# Nanobody design against a YlxR domain-containing protein

The target is a YlxR domain-containing protein from Chloroflexota: MVKTQIPRPRHIPQRTCVACGGKKPKRELVRIIRTASGAAEVDPTGKRSGRGAYFCKAQACWESGLRRDRLEHVLRTKIGPENRQHLLEYGGGFTDGREREFEGAEGEAR

The starting nanobody, numbered sequentially along its chain: QVQLQESGGGLVQAGGSLRLSCAASGNISSLYPMGWYRQAPGKEREFVAAITYLGTTNYADSVKGRFTISRDNAKNTVYLQMNSLKPEDTAVYYCASGRRKYWGQGTQVTVSS

Backbone model:
């Protein structure tokens, strides 16, 4: 924002990527939420209720974060191989910041 | 048109080894994970192993320590080295890519006791 204002500023929440530790505006991250069944799913709108975690829109962060137990720790759940595979498939679309290929190619859970 | 071609299946004795290959052709992005699923008669298809473009692997618990997946990105080919095979590994093995949009025709693996 370019100007000092008296009105209450817009809420611009920041979140931390669980893989790299980078702090970024929420819109620059992808939210992963724990569902009622204990599975981890991408929350594309960021509006689903529940405990969430965030990754950068970068393939390396998804692979690093899913190779370790950081996502499981933050979400307080276990992520089985099939669930992990779906998340790795989602993160695989973030090469060179190209989000649109990922969104158009996904055929399942988002 | 995207095609996935499996090879390397066959009949093997328990305790033996097989190496499966899956070659991708057509206009498929090499950036997608590639991997293997299997389906035994009367059972649902199940995840076996996959590998990302950057080399991150993922294995079903039932195959960890026995199966190894690898990838040649220049050839868009993945390999599944299957060691210490058991009769319960008997199934049709399918290669998948493109976030499971594309599937091969399957290759039969039969492990005799």
């Amino acid at each position: 924002m370019v100007k000092t204002q008296i009105p209450r500023p817009r809420h611009i929440p920041q979140r931390t990527c669980v893989a790299c530790g980078g702090k970024k505006p929420k819109r620059e991250l992808v939210r992963i939420i724990r569902t009622a069944s204990g599975a981890a799913e991408v929350d594309p709108t960021g509006k689903r209720s529940g405990r969430g975690a965030y990754f950068c829109k970068a393939q390396a962060c998804w692979e690093s974060g899913l190779r370790r137990d950081r996502l499981e720790h933050v979400l307080r759940t276990k992520i089985g191989p099939e669930n992990r595979q779906h998340l790795l498939e989602y993160g695989g679309g973030f090469t060179d910041g190209r989000e649109r290929e990922f969104e158009g190619a996904e055929g399942e859970a988002r | 048109q995207v095609q996935l071609q499996e090879s390397g299946g066959g009949l093997v004795q328990a305790g033996g080894s097989l190496r499966l290959s899956c070659a991708a052709s057509g206009n498929i992005s090499s950036l997608y994970p590639m991997g293997w699923y299997r389906q035994a008669p009367g059972k649902e298809r199940e995840f076996v192993a996959a590998i990302t473009y950057l080399g991150t692997t993922n294995y079903a618990d039932s195959v960890k320590g026995r199966f190894t997946i690898s990838r040649d990105n220049a050839k868009n080919t993945v390999y599944l080295q299957m060691n210490s095979l058991k009769p319960e590994d008997t199934a049709v093995y399918y290669c998948a890519s493109g976030r499971r949009k594309y599937w091969g025709q399957g290759t039969q693996v039969t492990v005799s006791s």

All structures and outcomes here are computed predictions, not laboratory measurements.

## Round 1: Y59I + R99F

Binder Y59, in CDR2, grazes target P81. R99, in CDR3, hydrogen-bonds to the backbone of target E89 and rests against target F102. The variant is expected to be a much weaker binder and has no reliable pose. Phenylalanine cannot make that side-chain hydrogen bond, which may contribute.

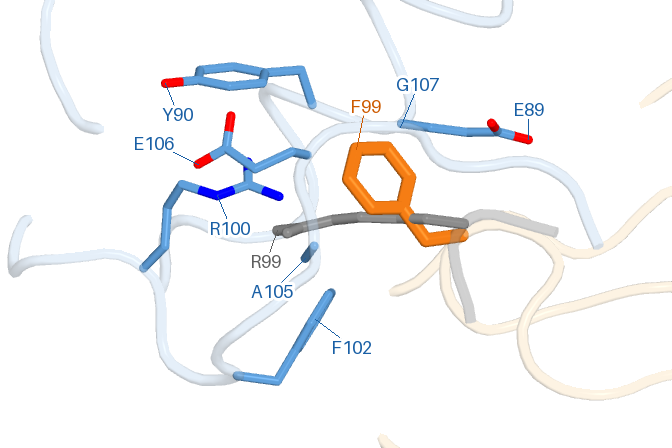
R99F near target E89 and F102, with the old side chain gray, the new one orange and target residues blue. Each close-up shows one of several predicted models, with close polar atoms joined by dashes; the text follows the consensus of the predictions, so the two can differ.

## Round 2: Y32F + T56N + T57Y + R100K

Y32, in CDR1, has no steady contact. Binder T56, T57 and R100 hydrogen-bond to target E63, R84 and H86, respectively, and R100 also forms a salt bridge with target E89. A far weaker binder is expected, with no dependable placement. Even conservative replacements may upset the geometry of such polar contacts.

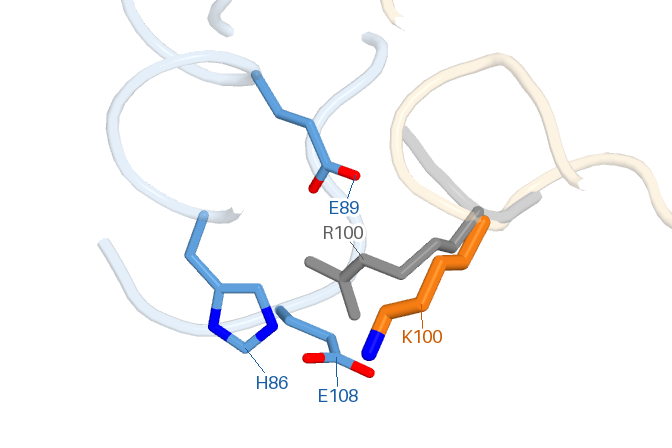
R100K near target H86 and E89.

## Round 3: S29L + S30R + R99Q + K101R

Of these residues, only R99 steadily touches the target, at E89 and F102. This design is expected to be a stronger binder and becomes the parent. Q99 keeps the bond to the backbone of target E89, so that bond needs no positive charge. The other new residues make no steady contacts, but the pose shifts and binder T56 meets target R67, perhaps explaining the gain.

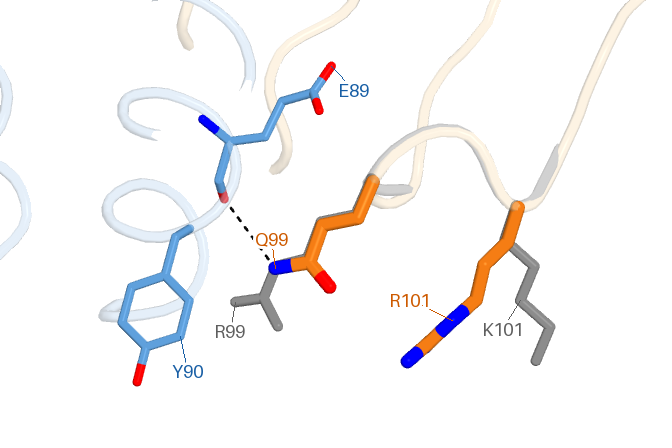
R99Q + K101R with target E89 and Y90.

## Round 4: I28Y + P33K

In CDR1, I28 brushes target F102, while P33 lies against target E89 and G92. The pair is expected to give a much weaker binder, and no trustworthy pose emerges. Despite the nearby glutamate, lysine may be too long or too costly to bury here.

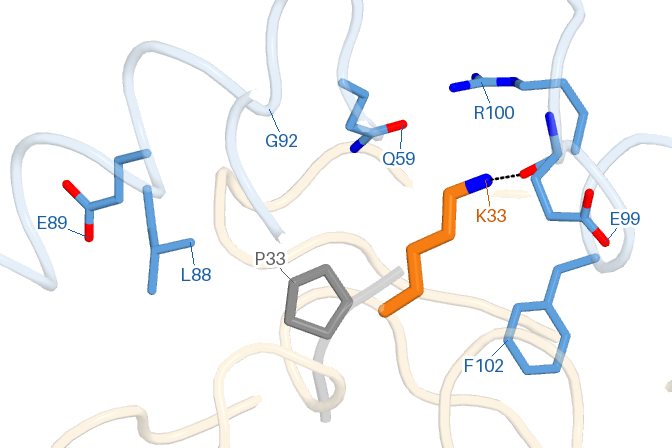
P33K near target L88, E89 and G92.

## Round 5: L31Y + G55Y

Binder L31 contacts target T95 and R98, and its backbone bonds to target Q59. G55 skims target E63. The result is expected to be a weaker binder. Y31 retains target T95 and bonds to target E99 but gives up the other two contacts, possibly a poor trade. Y55 adds bulk without new contacts.

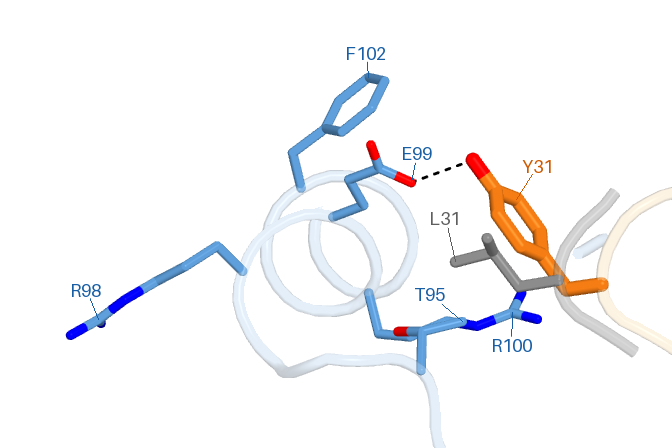
L31Y near target T95, R98 and E99.

## Round 6: N27D + I28F + T56K

Binder N27 and I28 lightly touch target F102. T56 hydrogen-bonds to target E63 and R67 and sits against target L88. Expected to be a far weaker binder, the variant cannot be placed reliably. Lysine may overshoot threonine's partners and be repelled by target R67.

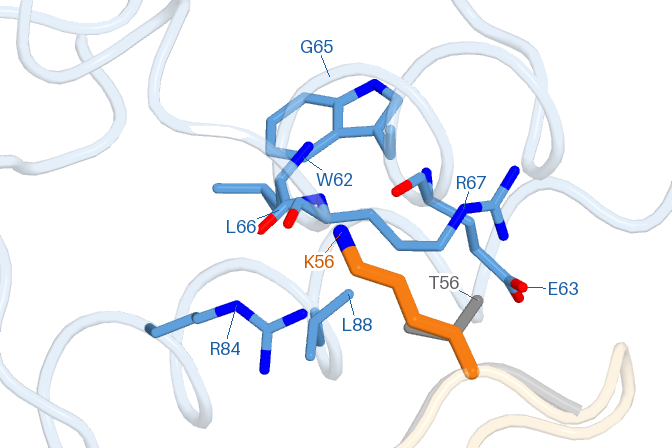
T56K near target E63, R67 and L88.

## Round 7: T56K + R100L

Binder T56 links target E63 and R67, while binder R100 engages target H86 and E89. Again a much weaker binder is expected, without a credible pose. Leucine cannot form the salt bridge. T56K is a recurring suspect, though neither round isolates it.

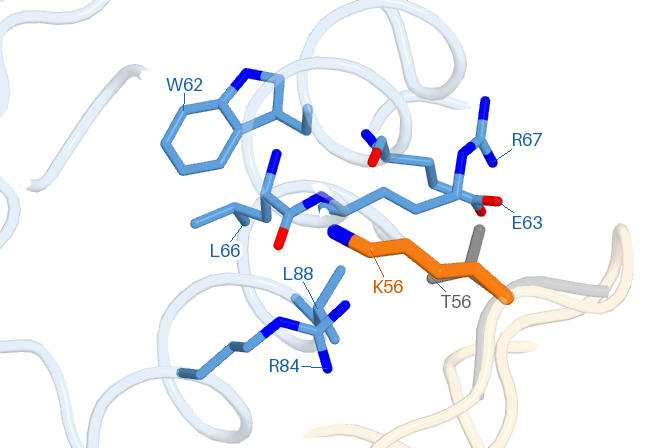
T56K with target E63, R67 and R84.

## Round 8: R30K + Y53L

Neither R30 in CDR1 nor Y53 in CDR2 touches the target steadily. This variant is expected to be a much weaker binder. L53 grazes target Q59 and E63, and the pose shifts, separating binder L31, F47 and T56 from their packing partners, target T95, P81 and R67. Residues without contacts may therefore help position those that have them.

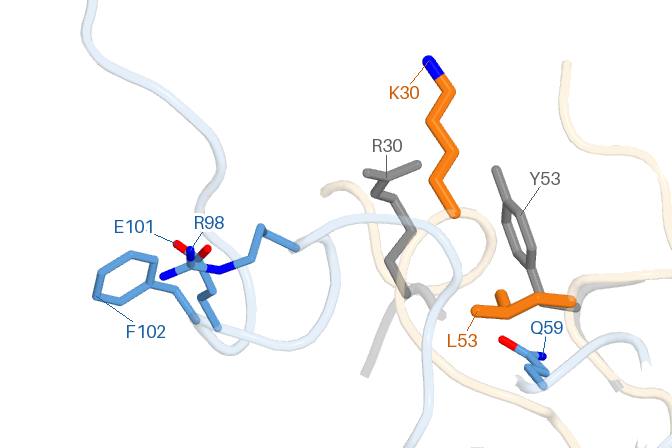
Y53L + R30K with target Q59, E101 and F102.

## Round 9: N27R + L31M + A50W + L54W

Binder N27 and A50 skim target F102 and Q85, respectively. L31 contacts target Q59, T95 and R98, and L54 lies against target Q59 and E63. Together the replacements are expected to make a far weaker binder.

New contacts do appear: R27 forms a salt bridge with target E103, W50 meets target Q85, L88 and E89, and W54 adds target A60. However, M31 loses target T95 and R98, F47 loses target P81, and T56 loses its bond to target R67 and its packing with target L88. The tryptophans may displace more useful contacts than they supply.

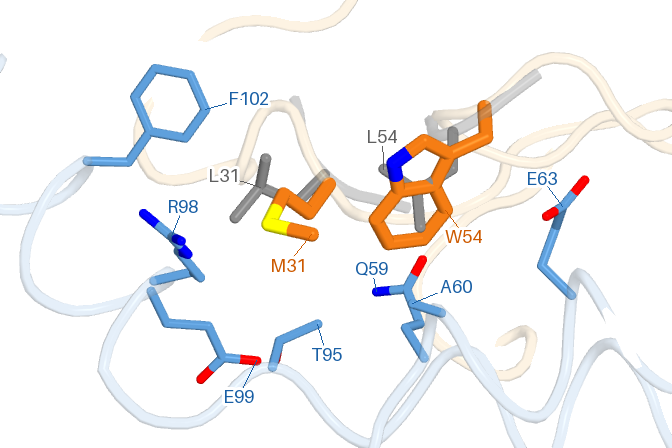
L31M + L54W near target Q59, A60, E63 and T95.

## Round 10: R30M + L54F + G55R

Binder R30 has no steady partner, L54 contacts target Q59 and E63, and G55 brushes the latter. A much weaker binder is expected, and its placement is uncertain. Losing glycine could strain the CDR2 turn, but no contacts are available to show the cause.

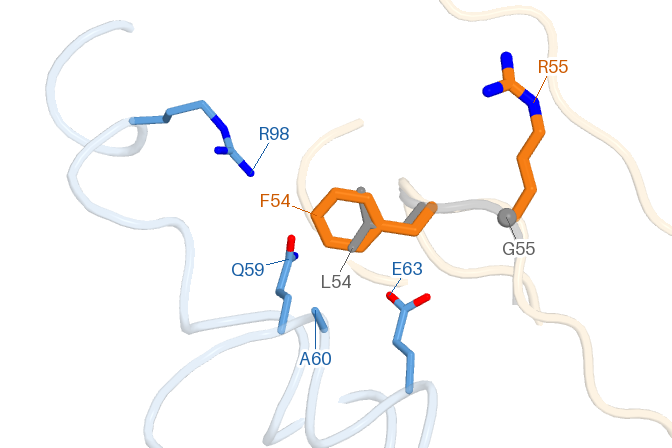
L54F + G55R near target Q59 and E63.

## Round 11: P33I + T56Q

Binder P33 rests on target E89 and G92, and T56 bonds to target E63 and R67. The new design is expected to be a stronger binder and takes over as parent.

I33 lies against target L88 and E89. Q56 hydrogen-bonds to the backbones of target E63 and R67 and the side chains of target E63 and R84. Glutamine's reach and its ability to both donate and accept hydrogen bonds probably suit this patch of mixed charge. The pose also shifts, bringing binder Y32 against target Q59, E63 and G92, so the credit cannot be divided.

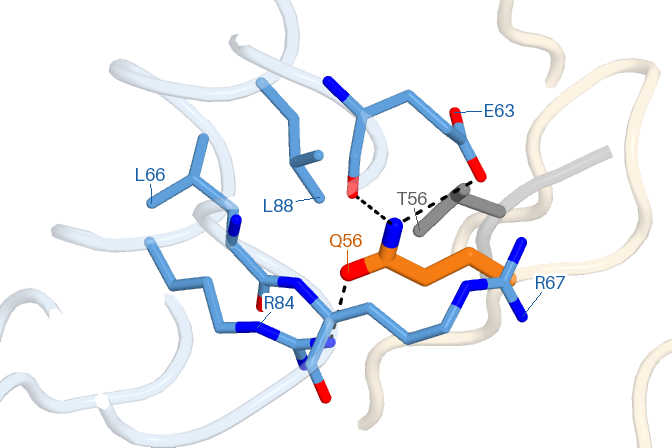
T56Q near target E63, R67 and R84.

## Round 12: R30Y + Q56H + T57D + N58M

Binder R30 now touches target E101 and forms a salt bridge with target E103. Between them, Q56, T57 and N58 hydrogen-bond to target E63, R67, P81, R84 and Q85. This combination is expected to be a far weaker binder. In a shifted pose, Y30 disengages, D57 only grazes target R67, and H56 and M58 pack without hydrogen bonds. Packing apparently cannot replace the polar network.

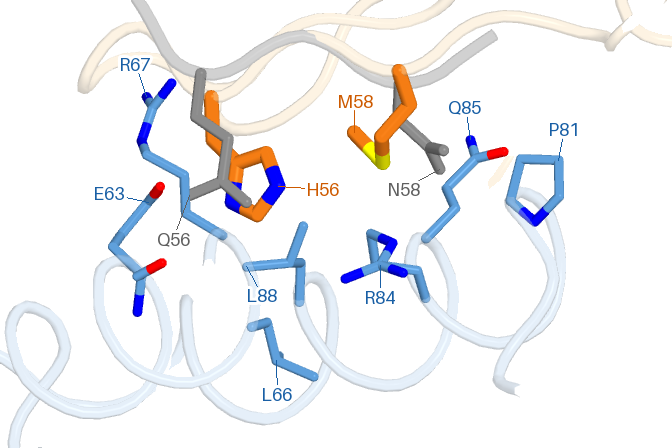
Q56H + N58M near target R67, R84, Q85 and L88.

## Round 13: I33V + G98S

Binder I33 contacts target L88 and E89, whereas G98, in CDR3, has no steady partner. The expectation is a weaker binder than the parent. V33 only just reaches the target, and S98 gains no contact. Losing one carbon plausibly loosens the fit, although serine might also affect the loop.

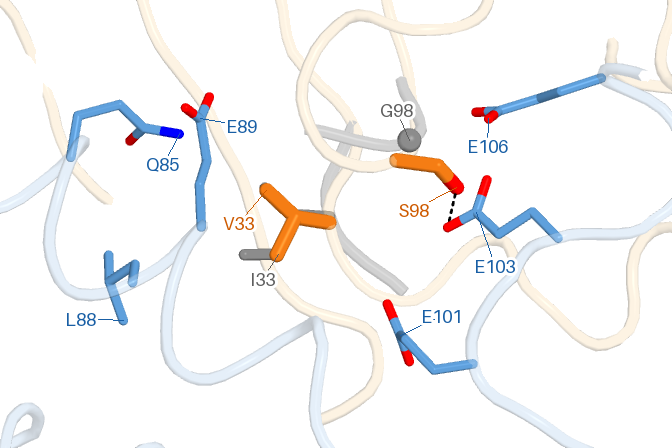
I33V + G98S with target Q85, L88 and E89.

## Round 14: Y32F + A50L + Y59T + G98V

Binder Y32 sits against target Q59 and G92 and bonds to target E63. A50 and Y59 brush target Q85 and P81, and G98 has no lasting contact. The variant is expected to be a much weaker binder and lacks a dependable pose. Removing the Y32 hydroxyl or crowding position 98 could be responsible.

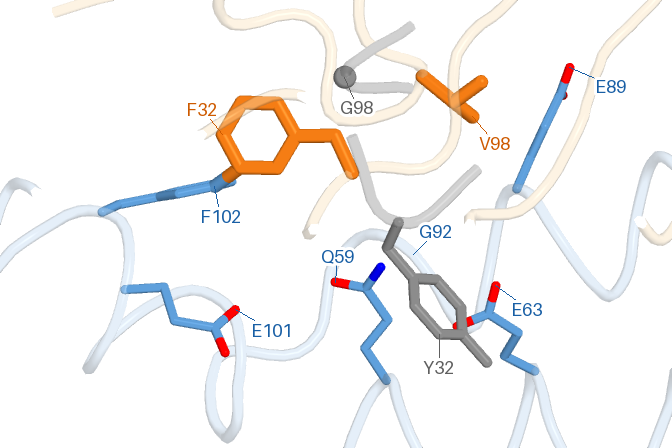
Y32F + G98V with target Q59, E63 and G92.

## Round 15: R30G + Y59W + G98F

Binder R30 engages target E101 and E103, Y59 skims target P81, and G98 has no steady contact. Here a far weaker binder is expected, with no reliable placement. Glycine cannot supply the salt bridge to target E103, and the larger aromatic groups may distort the loops.

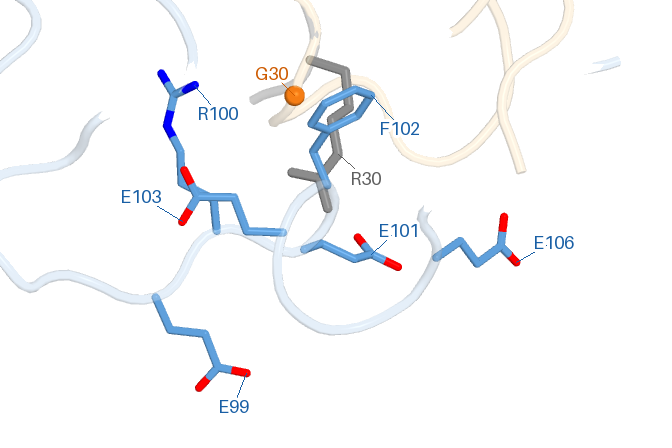
R30G near target E101 and E103.

## Round 16: R30Y + Y32W + G98R + R101Q

Binder R30 and R101 both form salt bridges with target E103, Y32 bonds to target E63, and G98 lacks a partner. The design is expected to be a much weaker binder, its pose unresolved. Removing both arginines and the Y32 hydroxyl probably sacrifices too many polar contacts.

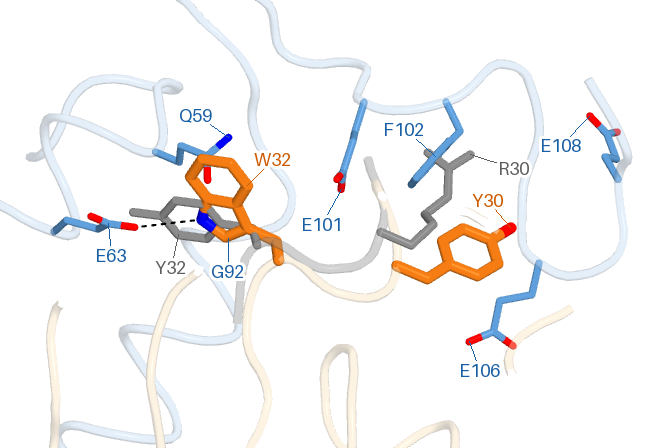
Y32W + R30Y near target E63, E101 and F102.

## Round 17: I33H + Q56H + R100Y

Binder I33 lies on target L88 and E89, Q56 bonds to target E63, R67 and R84, and binder R100 pairs with target H86 and E89. These replacements are expected to yield a far weaker binder, with no convincing pose. Rigid rings may fit these sites poorly, and tyrosine lacks the charge for a salt bridge.

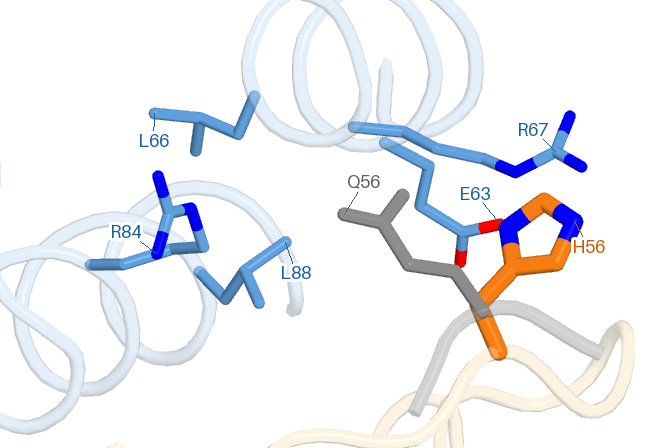
Q56H near target E63, R67 and R84.

## Round 18: L29H + L54F + T57D

Binder L29 grazes target R98, L54 contacts target E63, and the T57 backbone bonds to target R84. A stronger binder is expected, and all three replacements are kept. H29 meets target E103 and F54 spans target E63 and F102, while D57 loses the backbone bond. Closer contact with the target's loop likely outweighs that loss. L54F and T57D also appear in rounds 10 and 12, so a poor combination does not rule out its members.

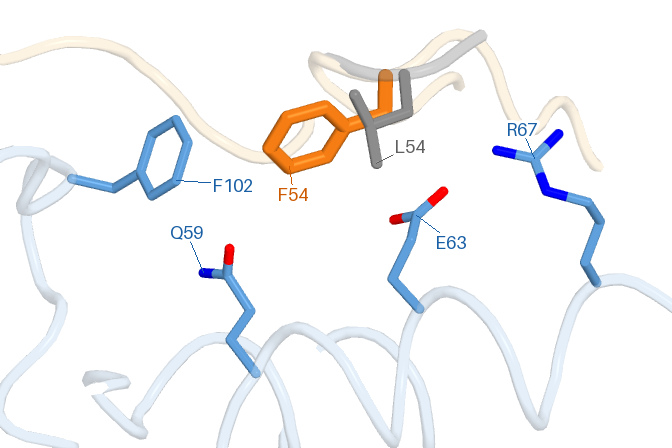
L54F near target E63 and F102.

## What the predictions favor

The best design, from round 18, is expected to be a far stronger binder than the start: QVQLQESGGGLVQAGGSLRLSCAASGNIHRLYIMGWYRQAPGKEREFVAAITYFGQDNYADSVKGRFTISRDNAKNTVYLQMNSLKPEDTAVYYCASGQRRYWGQGTQVTVSS

It carries S29H + S30R + P33I + L54F + T56Q + T57D + R99Q + K101R.

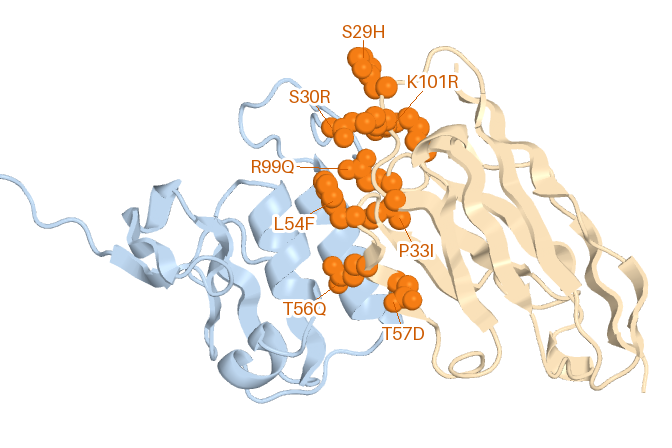
The final complex, with the target pale blue, the binder pale orange and side chains that differ from the start as orange spheres.

Along the target's helices, the predictions favor hydrogen bonding: binder Q56 with target E63, R67 and R84, binder N58 with target P81 and Q85, and the hydroxyls of binder Y32 and T52 with target E63. Around target L88 and E89, they favor hydrophobic isoleucine at binder position 33, polar glutamine at 99 and positive arginine at 100. At the target's F102 and E103, they favor binder H29, R30 and aromatic rings at 32, 53 and 54.

Because replacements always come in groups, these preferences are inferences. The predictions disfavor combinations that put lysine or histidine at binder positions 33 or 56, replace binder G55, G98 or R100, or trade hydrogen bonds for bulk.